Client: Which surface of the target does this nanobody cover? The target is a DUF1499 domain-containing protein from Mycoplasmatota.

Target sequence: MPIYRTQDSHKDPKLQTKWYQNDYKESVAAVMTILKNFGFTLKHQDDNFGEFIFERKGDTLDVRVISLQRKQTAIDFNFNVSNFFDFGRGKQVISELYQRLDKMLTQRKFV

Starting nanobody: DVQLQASGGGSVQAGGSLRLSCVASQNIFSFTDMGWYRQVPGSQRERVALIYSVLTGYAGSVEGRFTISRDNAKNSIYLQMNNLKPEDSAVYYCRAYRGRAYWGQGTQVTVSS

The predicted pose of the binder on its target:
């Protein structure tokens, strides 16, 4: 079962953490909208830790939304793909999720 | 298996300082983030300080008084707590995240007026 995990220091640019110049609530709202459009159903939400669990037909997507300060929010994914014949589709899904987030949120570049 | 060992708590008068330590059983670069959380009885654990890559974040109530840092050679993070106030009294927990949360045992901090 393939697992695709994003991380700030990831060697693959498609799996690197994305940072946004948005506050927590605005960022969560974007995550909710985008994941619903990709057919995911919210199963768990913990705003105290910024942790969310979504499911889609056997797939599980863990989402981490973390604001370090105003207008500095990281979004990370941990995507468990149930389909044995995934062939890298999980990475493509994550890439598309980030592309949609980039359209709804303001991307933060490191200084 | 990820294990986190927190230490350094104790009793101190208001205005004093304490330094908390958390030692991880694995390379700390493998975690998405690490941080310190605190809890008073009857409340949820609240974030105190977080280190995420090279960036840090603090709760507003501790900013300017607390400093989170890391030592990669010792697989450790620290929380330097200066100018402590009675409202800082809590059990402090070290936490690491990598797809799921891993928690250390709490260490009690008690600040008397």
């Amino acid at each position: 079962m393939p697992i695709y995990r994003t991380q700030d220091s990831h060697k693959d640019p498609k799996l690197q953490t994305k940072w946004y110049q948005n506050d927590y609530k605005e960022s969560v709202a974007a995550v909710m909208t985008i994941l619903k459009n990709f057919g995911f159903t919210l199963k768990h939400q913990d705003d105290n830790f910024g942790e969310f669990i979504f499911e889609r037909k056997g797939d599980t997507l863990d989402v981490r939304v973390i604001s370090l300060q105003r207008k500095q929010t990281a979004i990370d994914f941990n995507f468990n793909v149930s389909n044995f014949f995934d062939f890298g589709r999980g990475k493509q899904v994550i890439s598309e999720l980030y592309q949609r987030l980039d359209k709804m949120l303001t991307q933060r570049k490191f200084v | 298996d990820v294990q986190l060992q927190a230490s350094g708590g104790g009793s101190v008068q208001a205005g004093g300082s304490l330094r908390l330590s958390c030692v991880a059983s694995q390379n700390i670069f493998s975690f998405t983030d690490m941080g310190w959380y605190r809890q008073v009885p009857g409340s949820q654990r609240e974030r105190v300080a977080l280190i995420y890559s090279v960036l840090t974040g603090y709760a507003g109530s501790v900013e300017g008084r607390f400093t989170i840092s890391r030592d990669n050679a010792k697989n450790s993070i620290y929380l330097q707590m200066n100018n402590l106030k009675p409202e800082d009294s809590a059990v402090y927990y070290c936490r690491a995240y990598r797809g799921r949360a891993y928690w250390g045992q709490g260490t009690q901090v008690t600040v008397s007026s």

Consultant: It covers a face of strands and adjoining loops. There the target offers a hydrophobic patch around W19, I66 and L68, an aromatic ring at F49, and charged residues including D8, E51, R64 and D76. Numbering is sequential along each chain, with no antibody scheme. All structures and binding outcomes here are computed predictions, not measurements.

Client: What does Y to M at position 52 do?

Consultant: In the binder's CDR2, Y52 lies against target W19, I66, L68 and A74 and hydrogen-bonds to D76. The variant ranks lower than the parent, meaning the best design so far, and is dropped. Methionine keeps most of the hydrophobic contacts but loses L68 and the hydrogen bond, which may explain the cost in this setting.

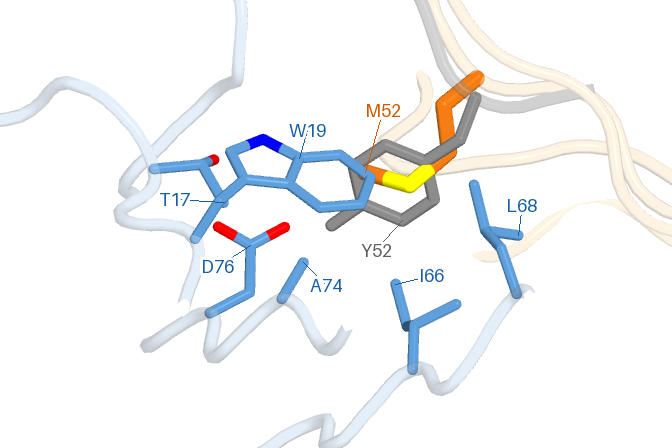
Y to M at position 52, old side chain gray and new orange, with target residues including W19, I66 and D76 in blue. Here and below, any dashes link polar atoms that lie close in one sampled model; the text goes by what most predictions agree on, which may be fewer bonds.

Client: And R to F at position 95?

Consultant: R95, in CDR3, touches target F49 and forms a salt bridge with E51, but sits near the positive R64. Predicted binding is essentially unchanged, so the parent stays. Phenylalanine only grazes F49 and R64; relief from repulsion may offset the lost contacts.

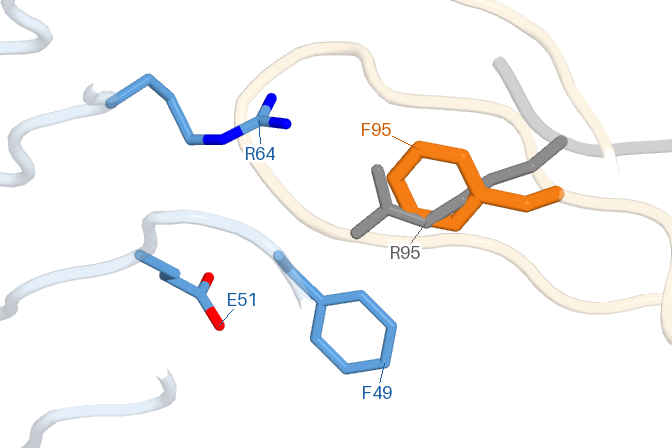
R to F at position 95, beside target F49, E51 and R64.

Client: What about T to N at position 32 with A to V at position 101?

Consultant: T32 in CDR1 brushes target D76, and A101 in CDR3 brushes target E51. The variant ranks about level, and neither mutation is kept. Asparagine hydrogen-bonds to the target's D76 and T6 backbone, while valine remains peripheral. Losses elsewhere, including binder Y52's contact with target I66, may cancel the gain.

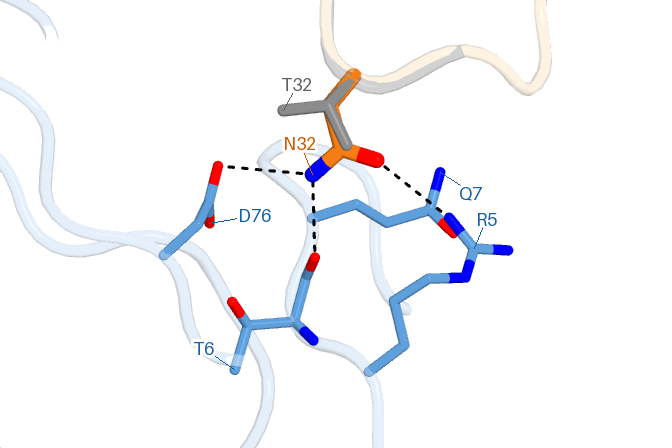
T to N at position 32, near target T6, Q7 and D76.

Client: How about S to L at position 30 with Y to E at position 97?

Consultant: S30 in CDR1 hardly reaches target Q7, while Y97 in CDR3 rests against target E51 and R64. Predicted binding is reduced, and the parent stands. Leucine finds no lasting contact. Glutamate pairs with R64 but approaches the negative E51, so repulsion and the missing ring plausibly outweigh the salt bridge.

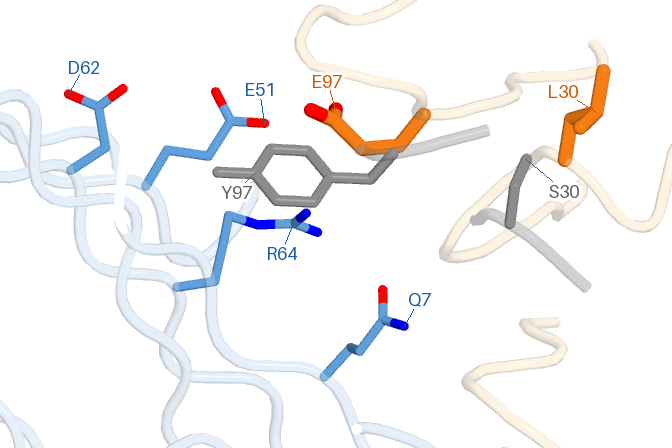
Y to E at position 97 and S to L at position 30, with target Q7, E51 and R64.

Client: And S to I at position 30 with R to Q at position 95?

Consultant: The binder's S30 skims target Q7, and its R95 sits by target F49, E51 and R64. This variant ranks higher and becomes the parent. Isoleucine has no steady partner, glutamine retains F49, and binder Y97 now reaches that ring too. Shedding charge near R64 while holding F49, which phenylalanine scarcely did, may help, though neither mutation is tested alone.

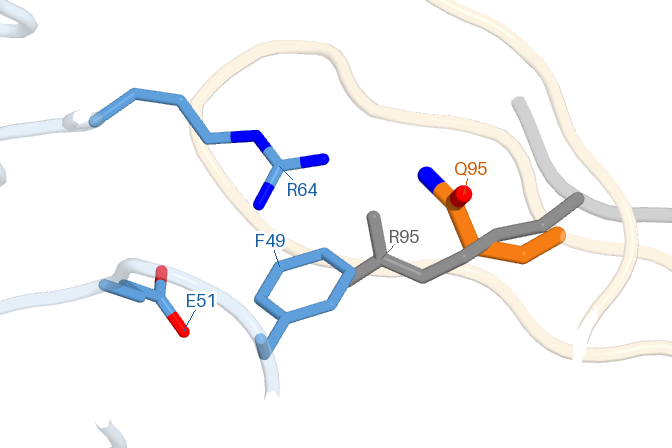
R to Q at position 95, alongside target F49, E51 and R64.

Client: What follows from S to R at position 53 with Y to F at position 97?

Consultant: S53 in CDR2 hydrogen-bonds to target D8, and binder Y97 leans on target F49 and R64. Predicted binding is greatly reduced, and both are discarded. The variant cannot be placed reliably, so contacts offer no explanation. Arginine's bulk or the missing tyrosine hydroxyl could be responsible.

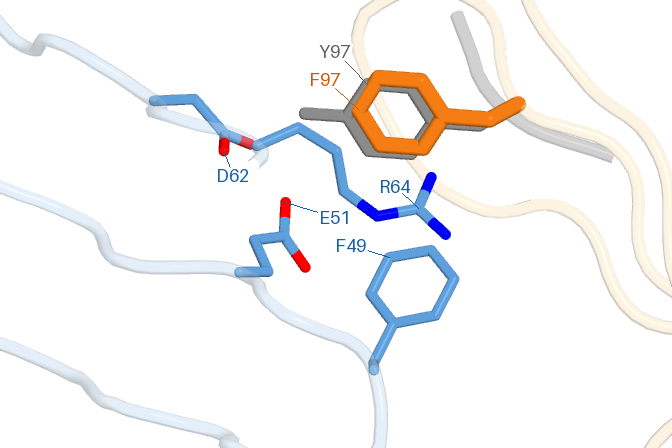
Y to F at position 97, among target F49, E51, D62 and R64.

Client: What of Y to N at position 52 with G to A at position 57?

Consultant: Binder Y52 covers the hydrophobic patch and bonds to target D76; G57, also in CDR2, just meets target L68. The variant ranks far lower and is set aside. Its binding arrangement is uncertain, but small, polar asparagine probably suits the patch poorly, and alanine may restrict the backbone.

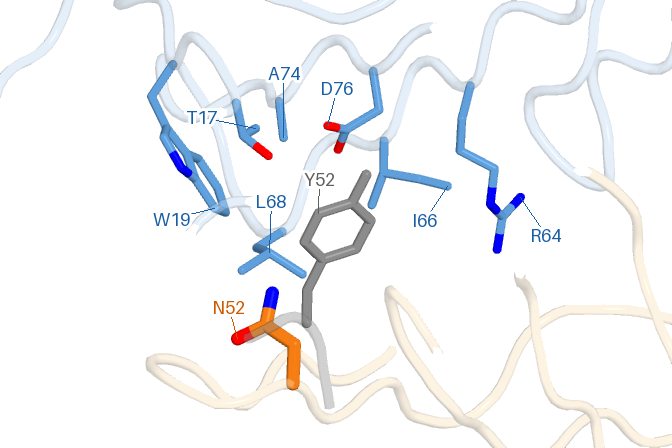
Y to N at position 52, laid onto the parent's pose, with target W19, I66, L68 and D76.

Client: And D to L at position 33 with R to G at position 98?

Consultant: D33 in CDR1 makes a salt bridge with target R64, and R98 in CDR3 lies against target R5 despite their like charges. The pair is predicted to weaken binding sharply, so the parent remains. No dependable structure of the complex emerges. Losing the salt bridge is one possible cause, a floppier CDR3 another.

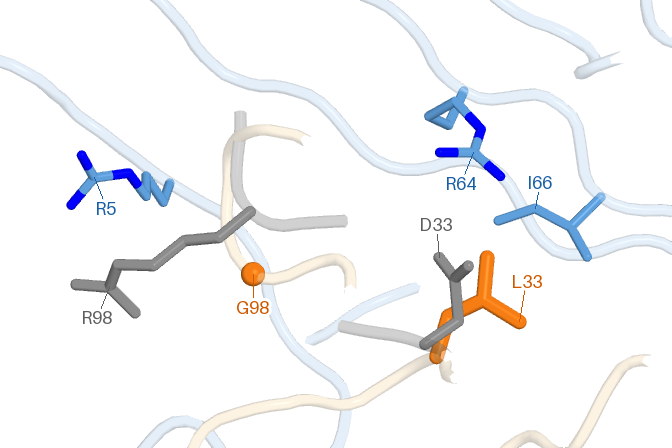
D to L at position 33 and R to G at position 98, with target R5, R64 and I66.

Client: How does Y to N at position 97 fare with R to W at position 98?

Consultant: The tyrosine contacts target F49 and R64, and the arginine contacts target R5. This variant falls far below the parent and is dropped. Asparagine keeps R64 but loses F49, and tryptophan makes only glancing contact with R5. Thinner packing along CDR3 is the likely cost.

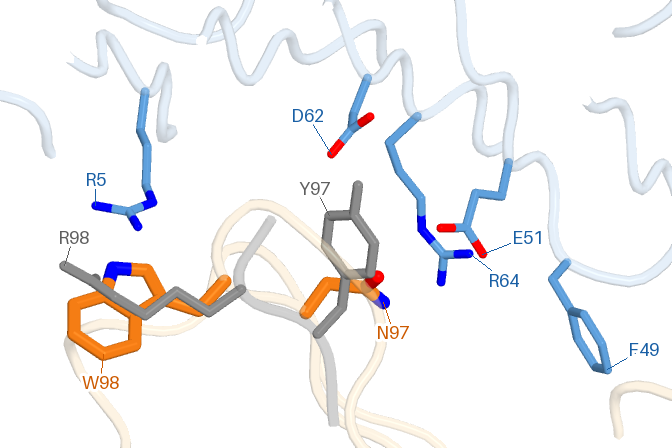
Y to N at position 97 and R to W at position 98, near target R5, F49 and R64.

Client: Suppose D to L at position 33 comes with R to D at position 98?

Consultant: Again, the original aspartate pairs with target R64 and the arginine adjoins target R5. Predicted binding is much reduced, and neither is retained. Leucine touches target I66 and the new aspartate makes a backbone hydrogen bond with R5, but the salt bridge disappears, as does binder S53's hold on target D8. Both variants lacking binder D33 fare badly, which suggests its charge matters without isolating it.

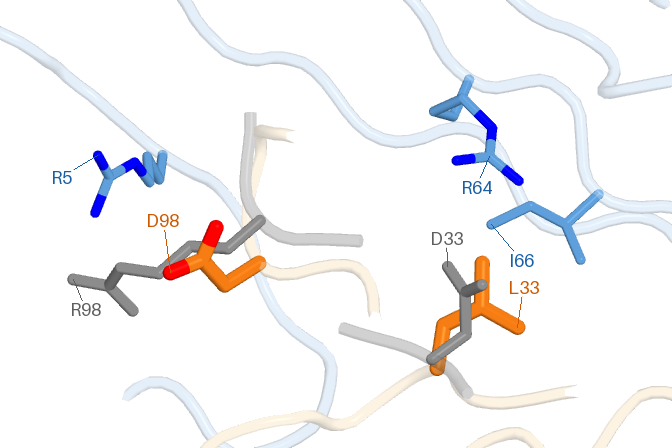
R to D at position 98 and D to L at position 33, beside target R5, R64 and I66.

Client: What does L to M at position 50 do?

Consultant: In the parent, this CDR2 leucine touches target I66. Predicted binding is improved, and the mutation carries forward. Methionine reaches both I66 and L68, while binder Y52 gains contact with target R64. A longer, flexible hydrophobic chain probably fits the patch more easily.

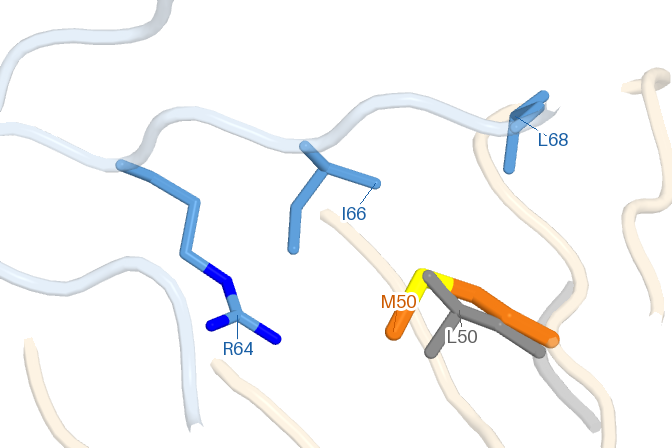
L to M at position 50, with target R64, I66 and L68.

Client: And L to F at position 55 with Q to M at position 95?

Consultant: L55 in CDR2 nestles against target W19, L68 and F110, and binder Q95 against target F49. The variant ranks lower, leaving the parent in place. Both replacements keep those partners, but binder M50 loses target I66 and binder Y52 loses target R64. Extra bulk may be displacing neighbours.

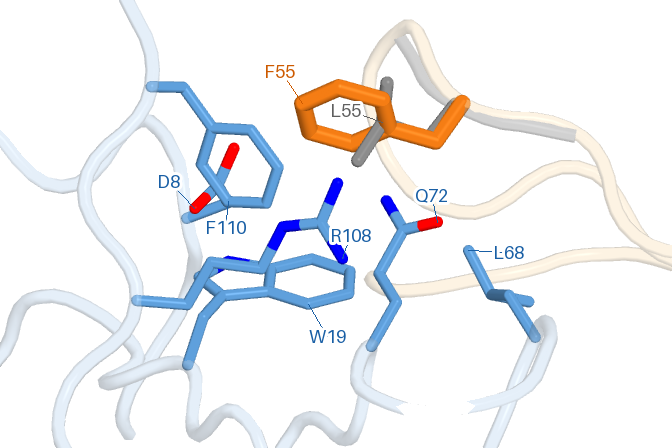
L to F at position 55, near target W19, L68 and F110.

Client: What about Q to R at position 95 with R to K at position 98?

Consultant: The glutamine meets target F49, and the existing arginine meets target R5. Together the mutations are predicted to weaken binding and are not kept. Binder R95 regains its salt bridge to target E51 along with its closeness to R64, while lysine has no stable contact. This fits the idea that the bridge does not repay the repulsion, though losing R5 could also matter.

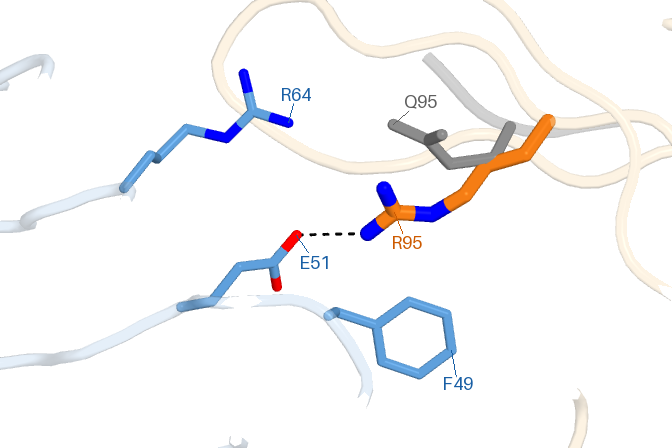
Q to R at position 95, facing target F49, E51 and R64.

Client: How about Y to M at position 52 with L to K at position 55?

Consultant: Binder Y52 spans the hydrophobic patch and target R64 and D76, while binder L55 touches target W19, L68 and F110. Predicted binding is improved, making this the parent. Methionine contacts W19, I66 and A74. Lysine keeps W19 and F110 and adds a salt bridge to target D8. Since the methionine alone ranks lower in the starting design, lysine probably supplies the gain, although the backgrounds differ.

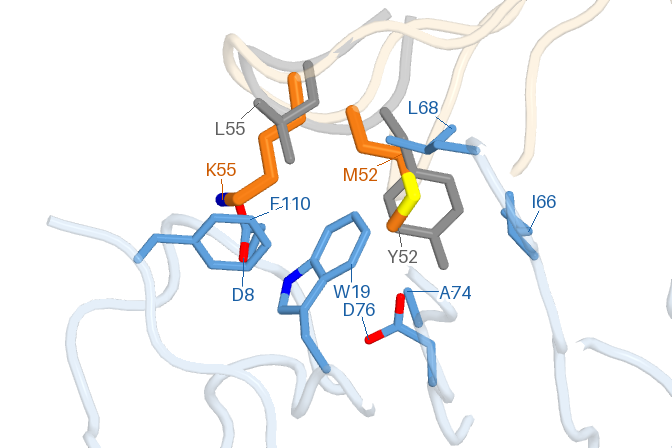
Y to M at position 52 and L to K at position 55, with target D8, W19, I66 and F110.

Client: And F to Y at position 29 with G to Y at position 99?

Consultant: F29 in CDR1 has a backbone hydrogen bond to target Q7, and G99 in CDR3 lightly contacts target E51, D62 and N78. The variant ranks far lower and is discarded. Binder Y99 engages target R5 and N78, but the binder loses backbone bonds to target Q7 and N48. A large ring replacing glycine may shift the whole nanobody, though either mutation could contribute.

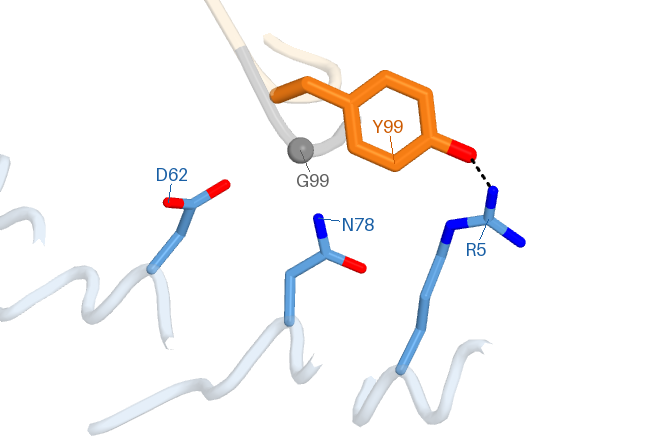
G to Y at position 99, beside target R5, D62 and N78.

Client: What does M to V at position 52 do?

Consultant: The methionine sits against target W19, I66 and A74. Valine is predicted to strengthen binding and joins the parent. It keeps W19 and I66 and adds nothing, so the contacts do not explain the gain. Perhaps a compact, rigid side chain gives up less freedom on binding.

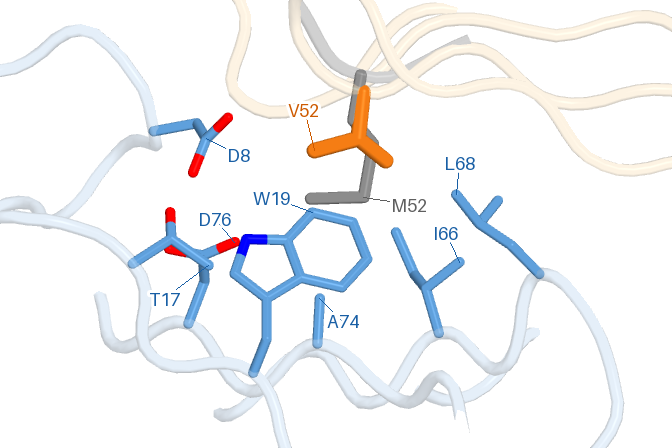
M to V at position 52, among target W19, I66 and A74.

Client: And I to S at position 30 with T to K at position 32?

Consultant: Binder I30 only skirts target Q7, while binder T32 rests against target Q7 and D76. Predicted binding is reduced, so the parent holds. Serine stays marginal. Lysine forms a salt bridge with D76 but also presses against target R64, where repulsion may outweigh the attraction. Losing isoleucine could contribute too.

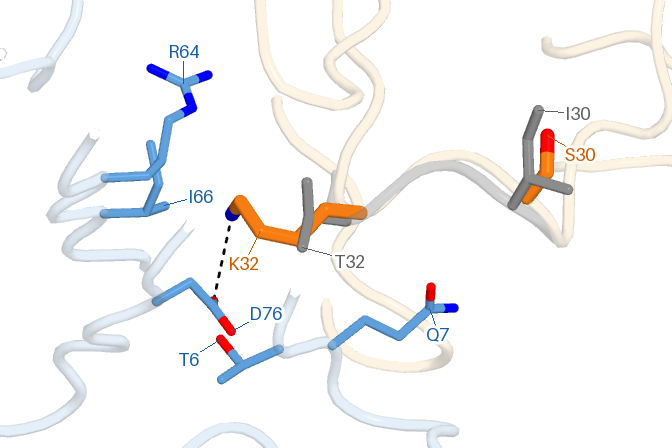
T to K at position 32 and I to S at position 30, near target Q7, R64 and D76.

Client: Which design comes out best overall?

Consultant: The one carrying S to I at position 30, L to M at position 50, Y to V at position 52, L to K at position 55 and R to Q at position 95. It ranks far higher than the start, and its interface is predicted with confidence.

Final nanobody: DVQLQASGGGSVQAGGSLRLSCVASQNIFIFTDMGWYRQVPGSQRERVAMIVSVKTGYAGSVEGRFTISRDNAKNSIYLQMNNLKPEDSAVYYCQAYRGRAYWGQGTQVTVSS

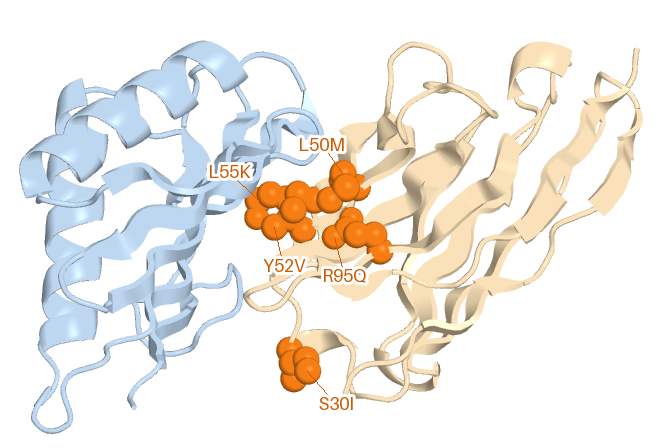
The whole final complex, target pale blue and binder pale orange, with side chains that differ from the start as orange spheres.

Client: So what does this target want from a binder?

Consultant: In CDR2, the predictions favor a compact hydrophobic residue at position 52 against target W19 and I66, serine at 53 beside target D8, and lysine at 55, whose carbon chain meets the aromatic rings while its charge reaches D8. Methionine is favored at 50, although its initial contacts do not persist.

Elsewhere they favor aspartate at 33 opposite target R64, and neutral glutamine at 95. Binder Y37, Q95, Y97, A101 and W103 surround target F49, with Y97 also hydrogen-bonding to target E51. Binder R98 stays despite neighbouring target R5: every variant replacing it ranks lower, though always with a second mutation.

The predictions argue against adding positive charge near target R64, placing negative charge near target E51, or introducing bulk at the expense of backbone hydrogen bonds, though these lessons rest on paired mutations. On this mixed surface, a new salt bridge appears useful when it preserves packing and brings no like charges together.